A nanobody against a PqqD family protein

The target is a PqqD family protein from Chloroflexota, possibly a single domain of it: MNNYPIIHPGLTWRLLDGEAVIVSPVTGEIRVLNQVGAEIWQMVANDFTFAQIVSAITKQYGLSAKEAESDLSNFLVDLEDRGLISWQK

The starting design is this nanobody: QVKLQESGGGLVQPGESLTLSCAVSVRNFSRFSMGWYRQAPGKQREMVASITSGGTTNYLDSVKGRFTVSRDNTKNTVKLQMNSLKPEDTAIYYCNANLPFVRSDGEYWGQGTQVTVSS

The two are predicted to dock like this:
């Protein structure tokens, strides 16, 4: 499946000291991503596919592909559940 | 709504065993890393055991060989088998759920269950 995550268009976010602060436009809830999460978020903002993000984090952090896929999937599902992303195609 | 509820604590004598259980009410439980932490009076909270979403376990050195963490993704539970209990294991034990890459709102804690080991 060549789906890719899409940041919700009404969402406010910014980088602070390498971490991402994200504010839901509907609920006002705040989610803070750690340094690695912020890098992933920026890849999502630049239209990287799931597979491209997996490749980037396995290379950069020395994770196995299986670990990276599992961690990334868990992370993105949580973001989707909170209405912060959706999926394209 | 996320809820973690610990159970199985109690008062036991040195050398005895206890099994702690954590019932977790969260969407997609299998995606969380789970852990057991403890805090004795006047001390900082310390990690005792953890188990990743993929089943990899880690233990505090002082409990290796005595404690075993496990998870059941069909029942949304995490267990800590504590064998050969010692007085220094006396603490409040907390269940923790953690999602990778998140600093805020990706970490959840139970209210704790007391374990007391004394003669």
């Amino acid at each position: 499946m060549n789906n890719y995550p899409i940041i919700h268009p009404g969402l406010t976010w910014r980088l602070l000291d390498g971490e991402a602060v994200i504010v839901s436009p509907v609920t006002g809830e705040i989610r803070v991503l750690n340094q690695v999460g912020a890098e992933i978020w920026q890849m999502v903002a630049n239209d990287f596919t799931f597979a491209q993000i997996v490749s980037a984090i396995t290379k950069q952090y020395g994770l196995s592909a299986k670990e990276a896929e599992s961690d990334l999937s868990n992370f993105l599902v949580d973001l989707e559940d909170r209405g912060l992303i959706s999926w394209q195609k | 709504q996320v809820k973690l509820q610990e159970s199985g604590g109690g008062l036991v004598q040195p050398g005895e065993s206890l099994t702690l259980s954590c019932a977790v009410s969260v969407r997609n439980f299998s995606r969380f890393s789970m852990g057991w932490y403890r805090q004795a009076p006047g001390k900082q909270r310390e990690m005792v055991a953890s188990i990743t979403s993929g089943g990899t376990t880690n233990y505090l050195d002082s409990v290796k060989g005595r404690f075993t963490v496990s998870r059941d993704n069909t029942k949304n539970t995490v267990k800590l088998q504590m064998n050969s209990l010692k007085p220094e294991d006396t603490a409040i034990y907390y269940c923790n759920a953690n999602l990778p890459f998140v600093r805020s709102d990706g970490e959840y804690w139970g209210q704790g269950t007391q374990v007391t080991v004394s003669s």

The model cannot settle on how this nanobody sits against the target. All structures and binding effects here are computed, not measured. Residues are numbered sequentially along each chain, without an antibody scheme. Each mutant alters the nanobody and is compared with the working design, the best so far.

Thr52 in CDR2 and Arg103 in CDR3 begin with no reliable contacts. Which way is Thr52His + Arg103Leu predicted to shift affinity?

Upward, and this mutant becomes the working design. A defined pose appears, with His52 against the target's Glu67 and Asp71, hydrogen bonding to the latter. Leu103 meets target residues Glu19, Val32, Leu33 and Asn34, and its backbone pairs with that of Val32. A hydrogen bond donor plausibly suits the acidic helix, and leucine the greasy strand, but neither mutation can be credited alone.

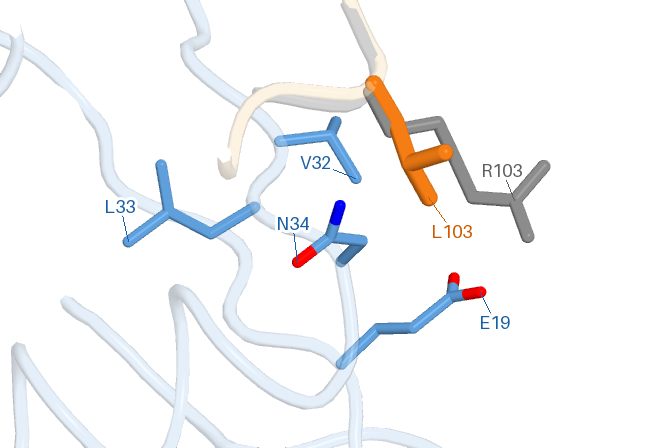
Arg103Leu beside target residues Glu19, Val32, Leu33 and Asn34, with the old side chain gray, the new one orange and the target's residues blue. Only one of the repeated predictions is pictured each time, with dashes for its possible hydrogen bonds; the text follows the consensus of the predictions, so the two can differ.

Gly54 in CDR2 only grazes the target's Ser70. Does Gly54Tyr give better predicted affinity?

No, about equal, so glycine stays. The tyrosine rests against the target's Lys66, apparently to no net benefit.

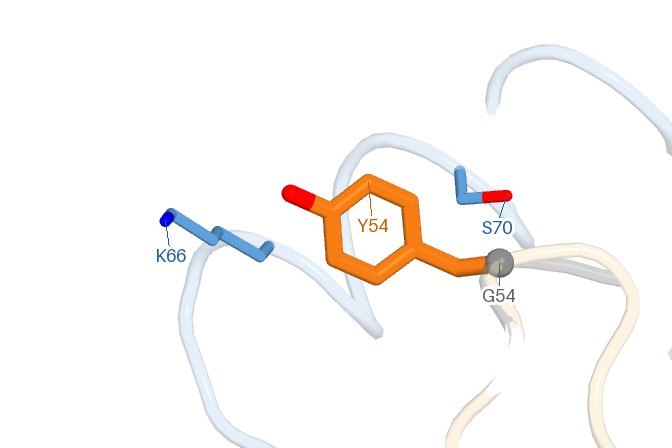
Gly54Tyr with target residues Lys66 and Ser70.

Suppose the same glycine, still brushing the target's Ser70, takes Gly54Ala. Which way would predicted binding move?

Upward, and Ala54 is carried forward. It touches the target's Lys66, while the nanobody's Asp105 loses a backbone hydrogen bond to target Arg31 and a salt bridge with target Arg82. Tyrosine reached Lys66 too, so contacts alone do not explain the gain. Perhaps a methyl group steadies the loop without adding awkward bulk.

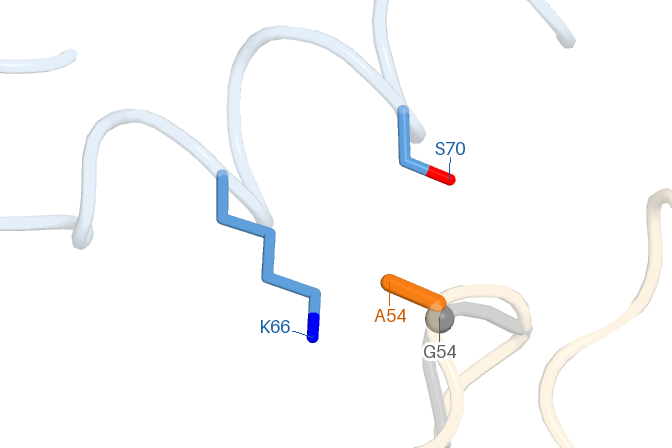
Gly54Ala with target residues Lys66 and Ser70.

His52 lies against the target's Glu67 and Asp71 and hydrogen bonds to Asp71. Is the His52Val mutant likely to gain or lose affinity?

It is predicted to lose a great deal, and histidine stays. The model no longer finds a dependable pose. Valine is short and nonpolar, which probably leaves this acidic patch without a partner.

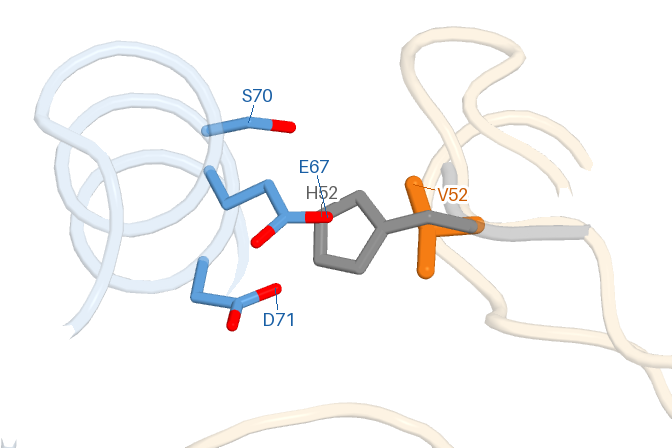
His52Val, laid onto the earlier design's pose, with target residues Glu67, Ser70 and Asp71.

Thr56 in CDR2 hydrogen bonds to the target's Glu67. Ser104 in CDR3 bonds through its backbone to target Arg31, and lies against target Val32, engaging that residue's backbone with both its own backbone and its hydroxyl. Where should Thr56Gly + Ser104Thr send affinity?

In neither direction, by the prediction, so the working design stands. Thr104 keeps the serine's contacts, while Gly56 hardly reaches Glu67. The Thr56 bond seems dispensable, unless the two mutations offset each other.

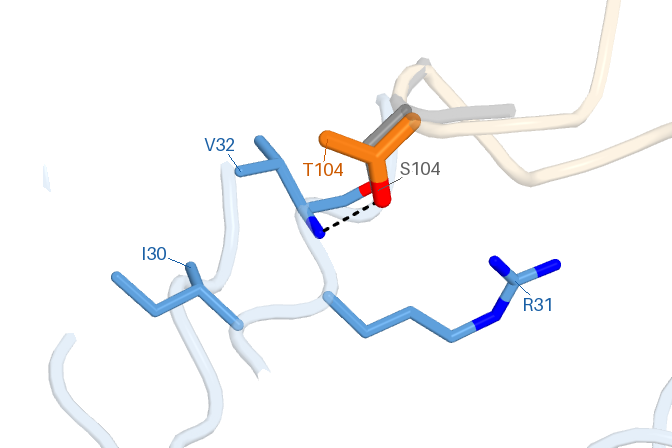
Ser104Thr with target residues Ile30, Arg31 and Val32.

Phe101 in CDR3 nestles among the target's Val36, Gly37, Ile40, Asp71 and Phe75, and pairs backbones with target Asn34. Does Phe101Gly improve predicted affinity?

No, it is far poorer, and the mutation is dropped. The pose becomes uncertain. Removing the ring presumably empties a largely hydrophobic pocket between the target's helices, and glycine may loosen the loop too.

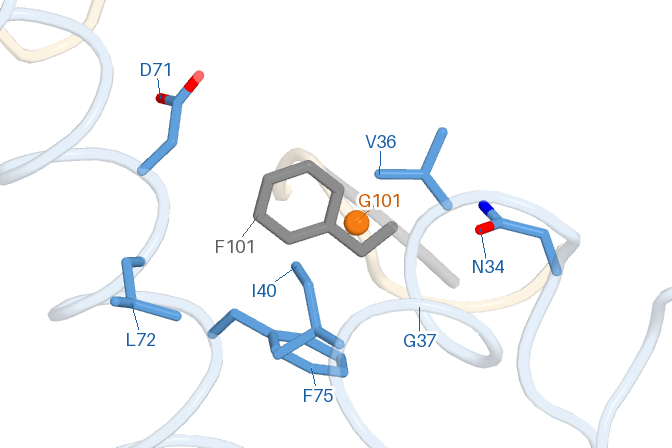
Phe101Gly with target residues Asn34, Val36, Gly37, Ile40, Asp71, Leu72 and Phe75.

Leu99 in CDR3 touches the target's Asp78. If the working design acquires Leu99Phe, where does modelled binding go?

Sharply upward, and Phe99 joins the working design. The ring keeps Asp78 and adds the target's Asn74 and Phe75. A broad aromatic side chain probably covers this helix face better than leucine. That seems to outweigh the contacts lost between nanobody Arg31 and target Val77, and between nanobody Leu103 and target Leu33.

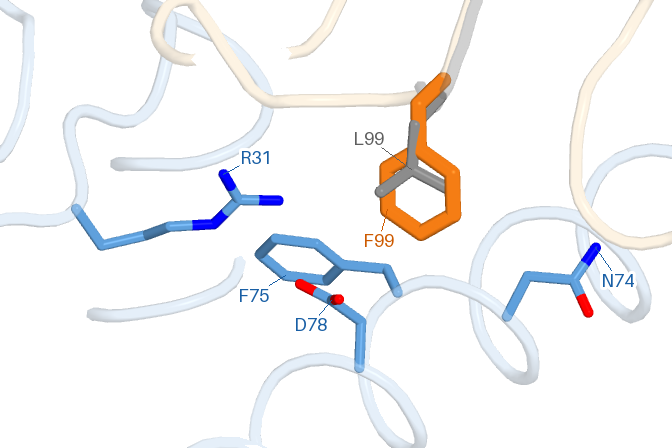
Leu99Phe with target residues Arg31, Asn74, Phe75 and Asp78.

Ser53 in CDR2 hydrogen bonds to the target's Ser70 and Asn74. Is Ser53Met expected to gain or lose affinity?

It is expected to lose heavily, so serine stays. Methionine touches both residues but bonds to neither. The nanobody's Leu103 regains target Leu33, but its Ala54 leaves target Lys66 and its Thr56 stops bonding to target Glu67. The longer side chain likely pushes CDR2 out of place.

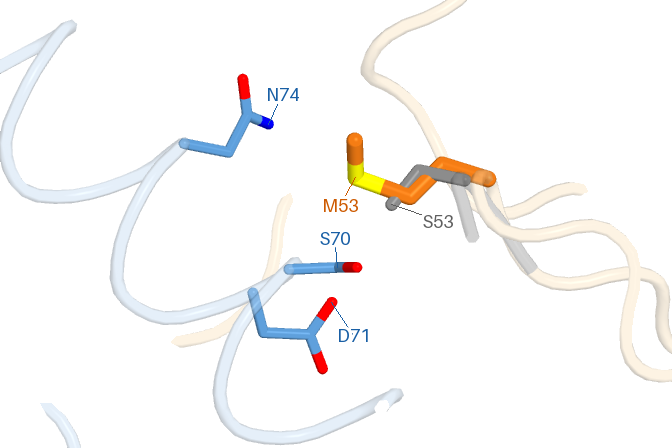
Ser53Met with target residues Ser70, Asp71 and Asn74.

His52 still sits by the target's Glu67 and hydrogen bonds to Asp71. In which direction is His52Arg predicted to move affinity?

Steeply downward, and it is set aside. Arginine touches Glu67 and forms a salt bridge with Asp71, and nanobody Arg31 regains target Val77. However, the nanobody's Ser53 loses its bond to target Ser70. Complementary charge appears insufficient, perhaps because arginine is too long for the space.

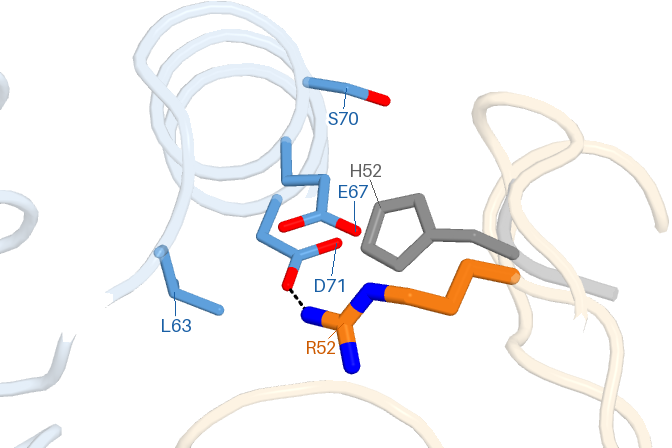
His52Arg with target residues Leu63, Glu67, Ser70 and Asp71.

Ser104 holds the target's Arg31 and Val32 through hydrogen bonds. Does Ser104Gln bring better predicted affinity?

No, roughly the same, and serine is kept. Glutamine retains only the backbone bond to target Arg31. Elsewhere, nanobody Arg31 picks up target Val77, and His52 sits less snugly against target Asp71. The serine's hold on Val32 seems not to be essential.

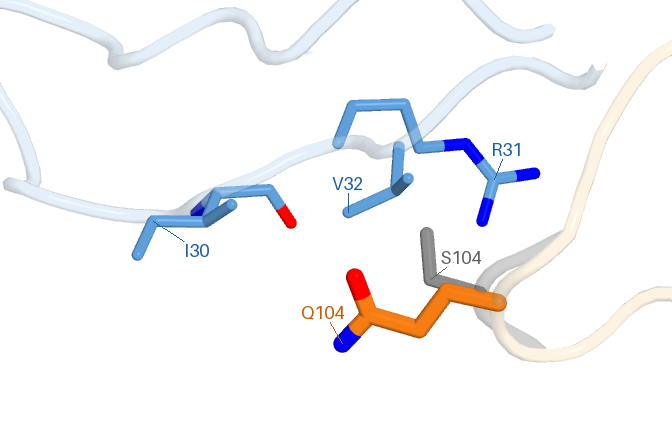
Ser104Gln with target residues Ile30, Arg31 and Val32.

Phe99 covers the target's Asn74, Phe75 and Asp78, and Ser104 bonds to its Arg31 and Val32. With Phe99Thr + Ser104Arg, which way would binding go?

Downward in the model, so neither is adopted. Thr99 makes no lasting contact, and Arg104 keeps only the backbone bond to target Arg31. The other contacts shift as they did with Ser104Gln. Since that mutant held level, the missing ring is the likelier cause, though arginine beside the target's Arg31 could contribute.

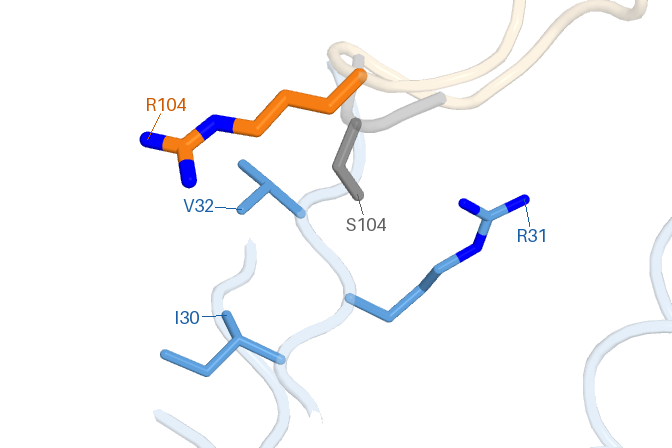
Ser104Arg with target residues Ile30, Arg31 and Val32.

Ser53 bonds to the target's Ser70 and Asn74, and Ser104 to its Arg31 and Val32. Is Ser53Gln + Ser104Asp likely to gain or lose affinity?

A large loss is predicted, and both serines remain. Gln53 bonds to target Asp71 instead, Ala54 leaves target Lys66, and Leu103 regains target Leu33. Asp104 forms a salt bridge with target Arg31 and stays against Val32, though without the backbone pairing. The resemblance to Ser53Met suggests crowding at position 53, but the two mutations are not separated here.

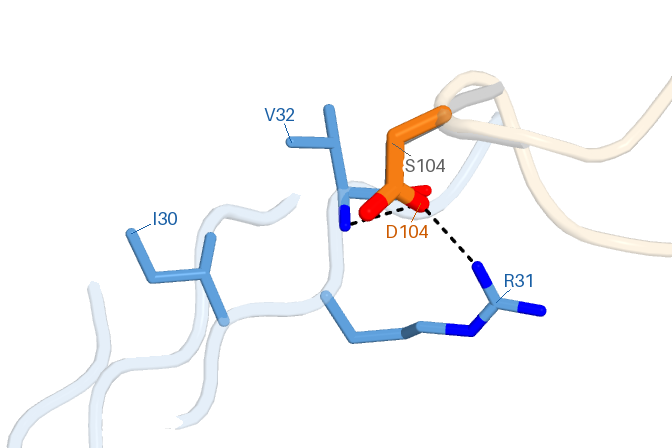
Ser104Asp with target residues Ile30, Arg31 and Val32.

Phe101 occupies the pocket lined by the target's Val36, Gly37, Ile40, Asp71 and Phe75. How is Phe101Arg predicted to shift affinity?

Far downward, so phenylalanine stays. No reliable pose emerges. Even with Asp71 nearby, a charged, flexible side chain is probably a poor substitute for a ring in this mostly nonpolar hollow.

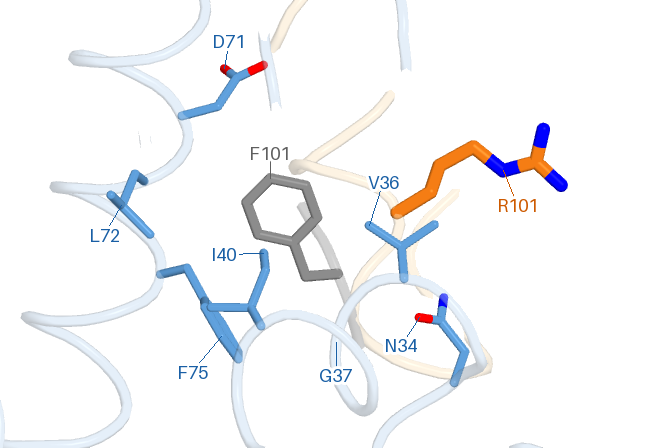
Phe101Arg with target residues Asn34, Val36, Gly37, Ile40, Asp71, Leu72 and Phe75.

The nanobody's Arg31, in CDR1, forms a salt bridge with the target's Asp81 and lies against target Asn74, bonding to it through the backbone. Does Arg31Lys give better predicted affinity?

No, poorer, and arginine is retained. Lysine still touches Asn74 but loses the hydrogen bond and the salt bridge. The charge is unchanged, so arginine's reach and branched tip probably matter.

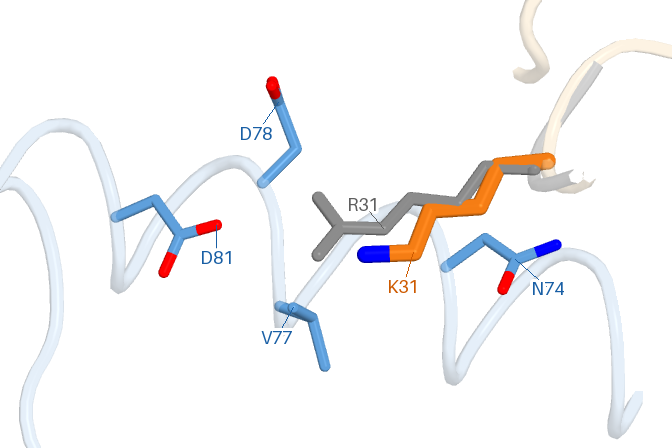
The nanobody's Arg31Lys with target residues Asn74, Val77, Asp78 and Asp81.

Leu103 rests against the target's Val32 and Asn34 and pairs backbones with Val32. Were the working design to take Leu103Phe, where would predicted binding move?

A long way down, so leucine stays. The phenylalanine touches target residues Arg31, Val32, Leu33, Leu79, Arg82 and Leu84, but the backbone pairing is gone. Accommodating the ring may pull CDR3 out of line with the strand.

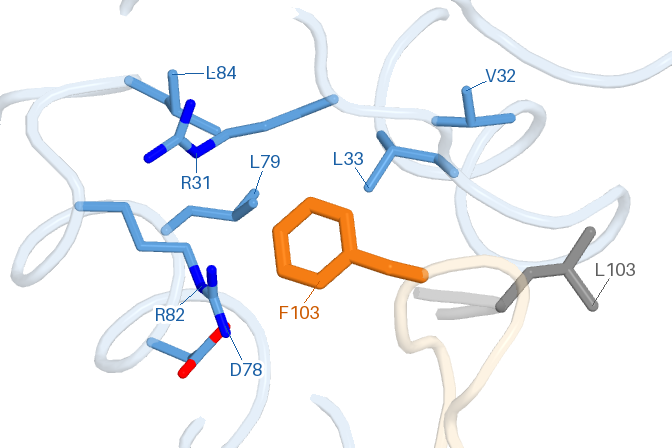
Leu103Phe with target residues Arg31, Val32, Leu33, Asp78, Leu79, Arg82 and Leu84.

His52 contacts the target's Glu67 and hydrogen bonds to Asp71. Should His52Ser gain or lose affinity?

It is predicted to lose greatly and is not kept. The model cannot place the nanobody with confidence. Serine is polar but probably too short to stand in for histidine. With valine and arginine also faring badly, this site seems to need both suitable size and hydrogen bonding.

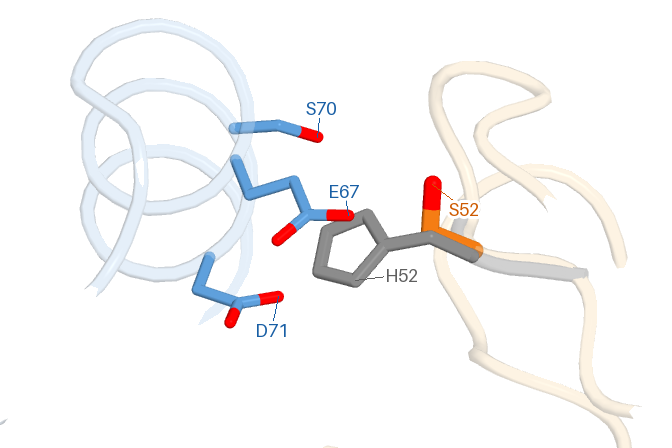
His52Ser, laid onto the earlier design's pose, with target residues Glu67, Ser70 and Asp71.

The best design overall carries Thr52His + Gly54Ala + Leu99Phe + Arg103Leu. It has a confidently modelled interface and is predicted to bind far better than the start: QVKLQESGGGLVQPGESLTLSCAVSVRNFSRFSMGWYRQAPGKQREMVASIHSAGTTNYLDSVKGRFTVSRDNTKNTVKLQMNSLKPEDTAIYYCNANFPFVLSDGEYWGQGTQVTVSS

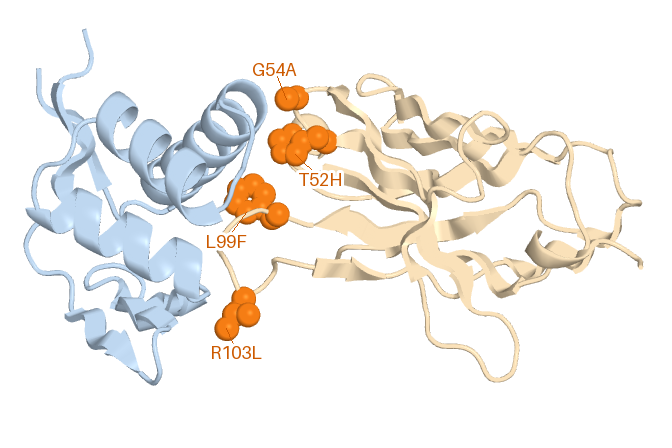
The final complex, with the target pale blue, the nanobody pale orange and side chains that differ from the start shown as orange spheres.

What does this target want from a binder? The predictions favor aromatic rings in CDR3, with Phe101 in the pocket by the target's Val36, Ile40 and Phe75, and Phe99 across its Asn74, Phe75 and Asp78. They favor leucine at 103, with its backbone paired to target Val32. The nanobody's Pro100 and Val102 also make contact but are untested.

Along the target's acidic helix, the predictions favor histidine at 52 for Asp71, a small hydroxyl at 53 for Ser70 and Asn74, alanine at 54 beside Lys66, and the nanobody's Arg31 for Asp81. Position 104, and perhaps 56, looks more forgiving. The modelling argues against removing the rings, placing a charge at 101, replacing His52, or adding bulk at 53 or 103. An extra salt bridge or a wider contact is no assurance of better predicted binding when existing hydrogen bonds are lost along the way.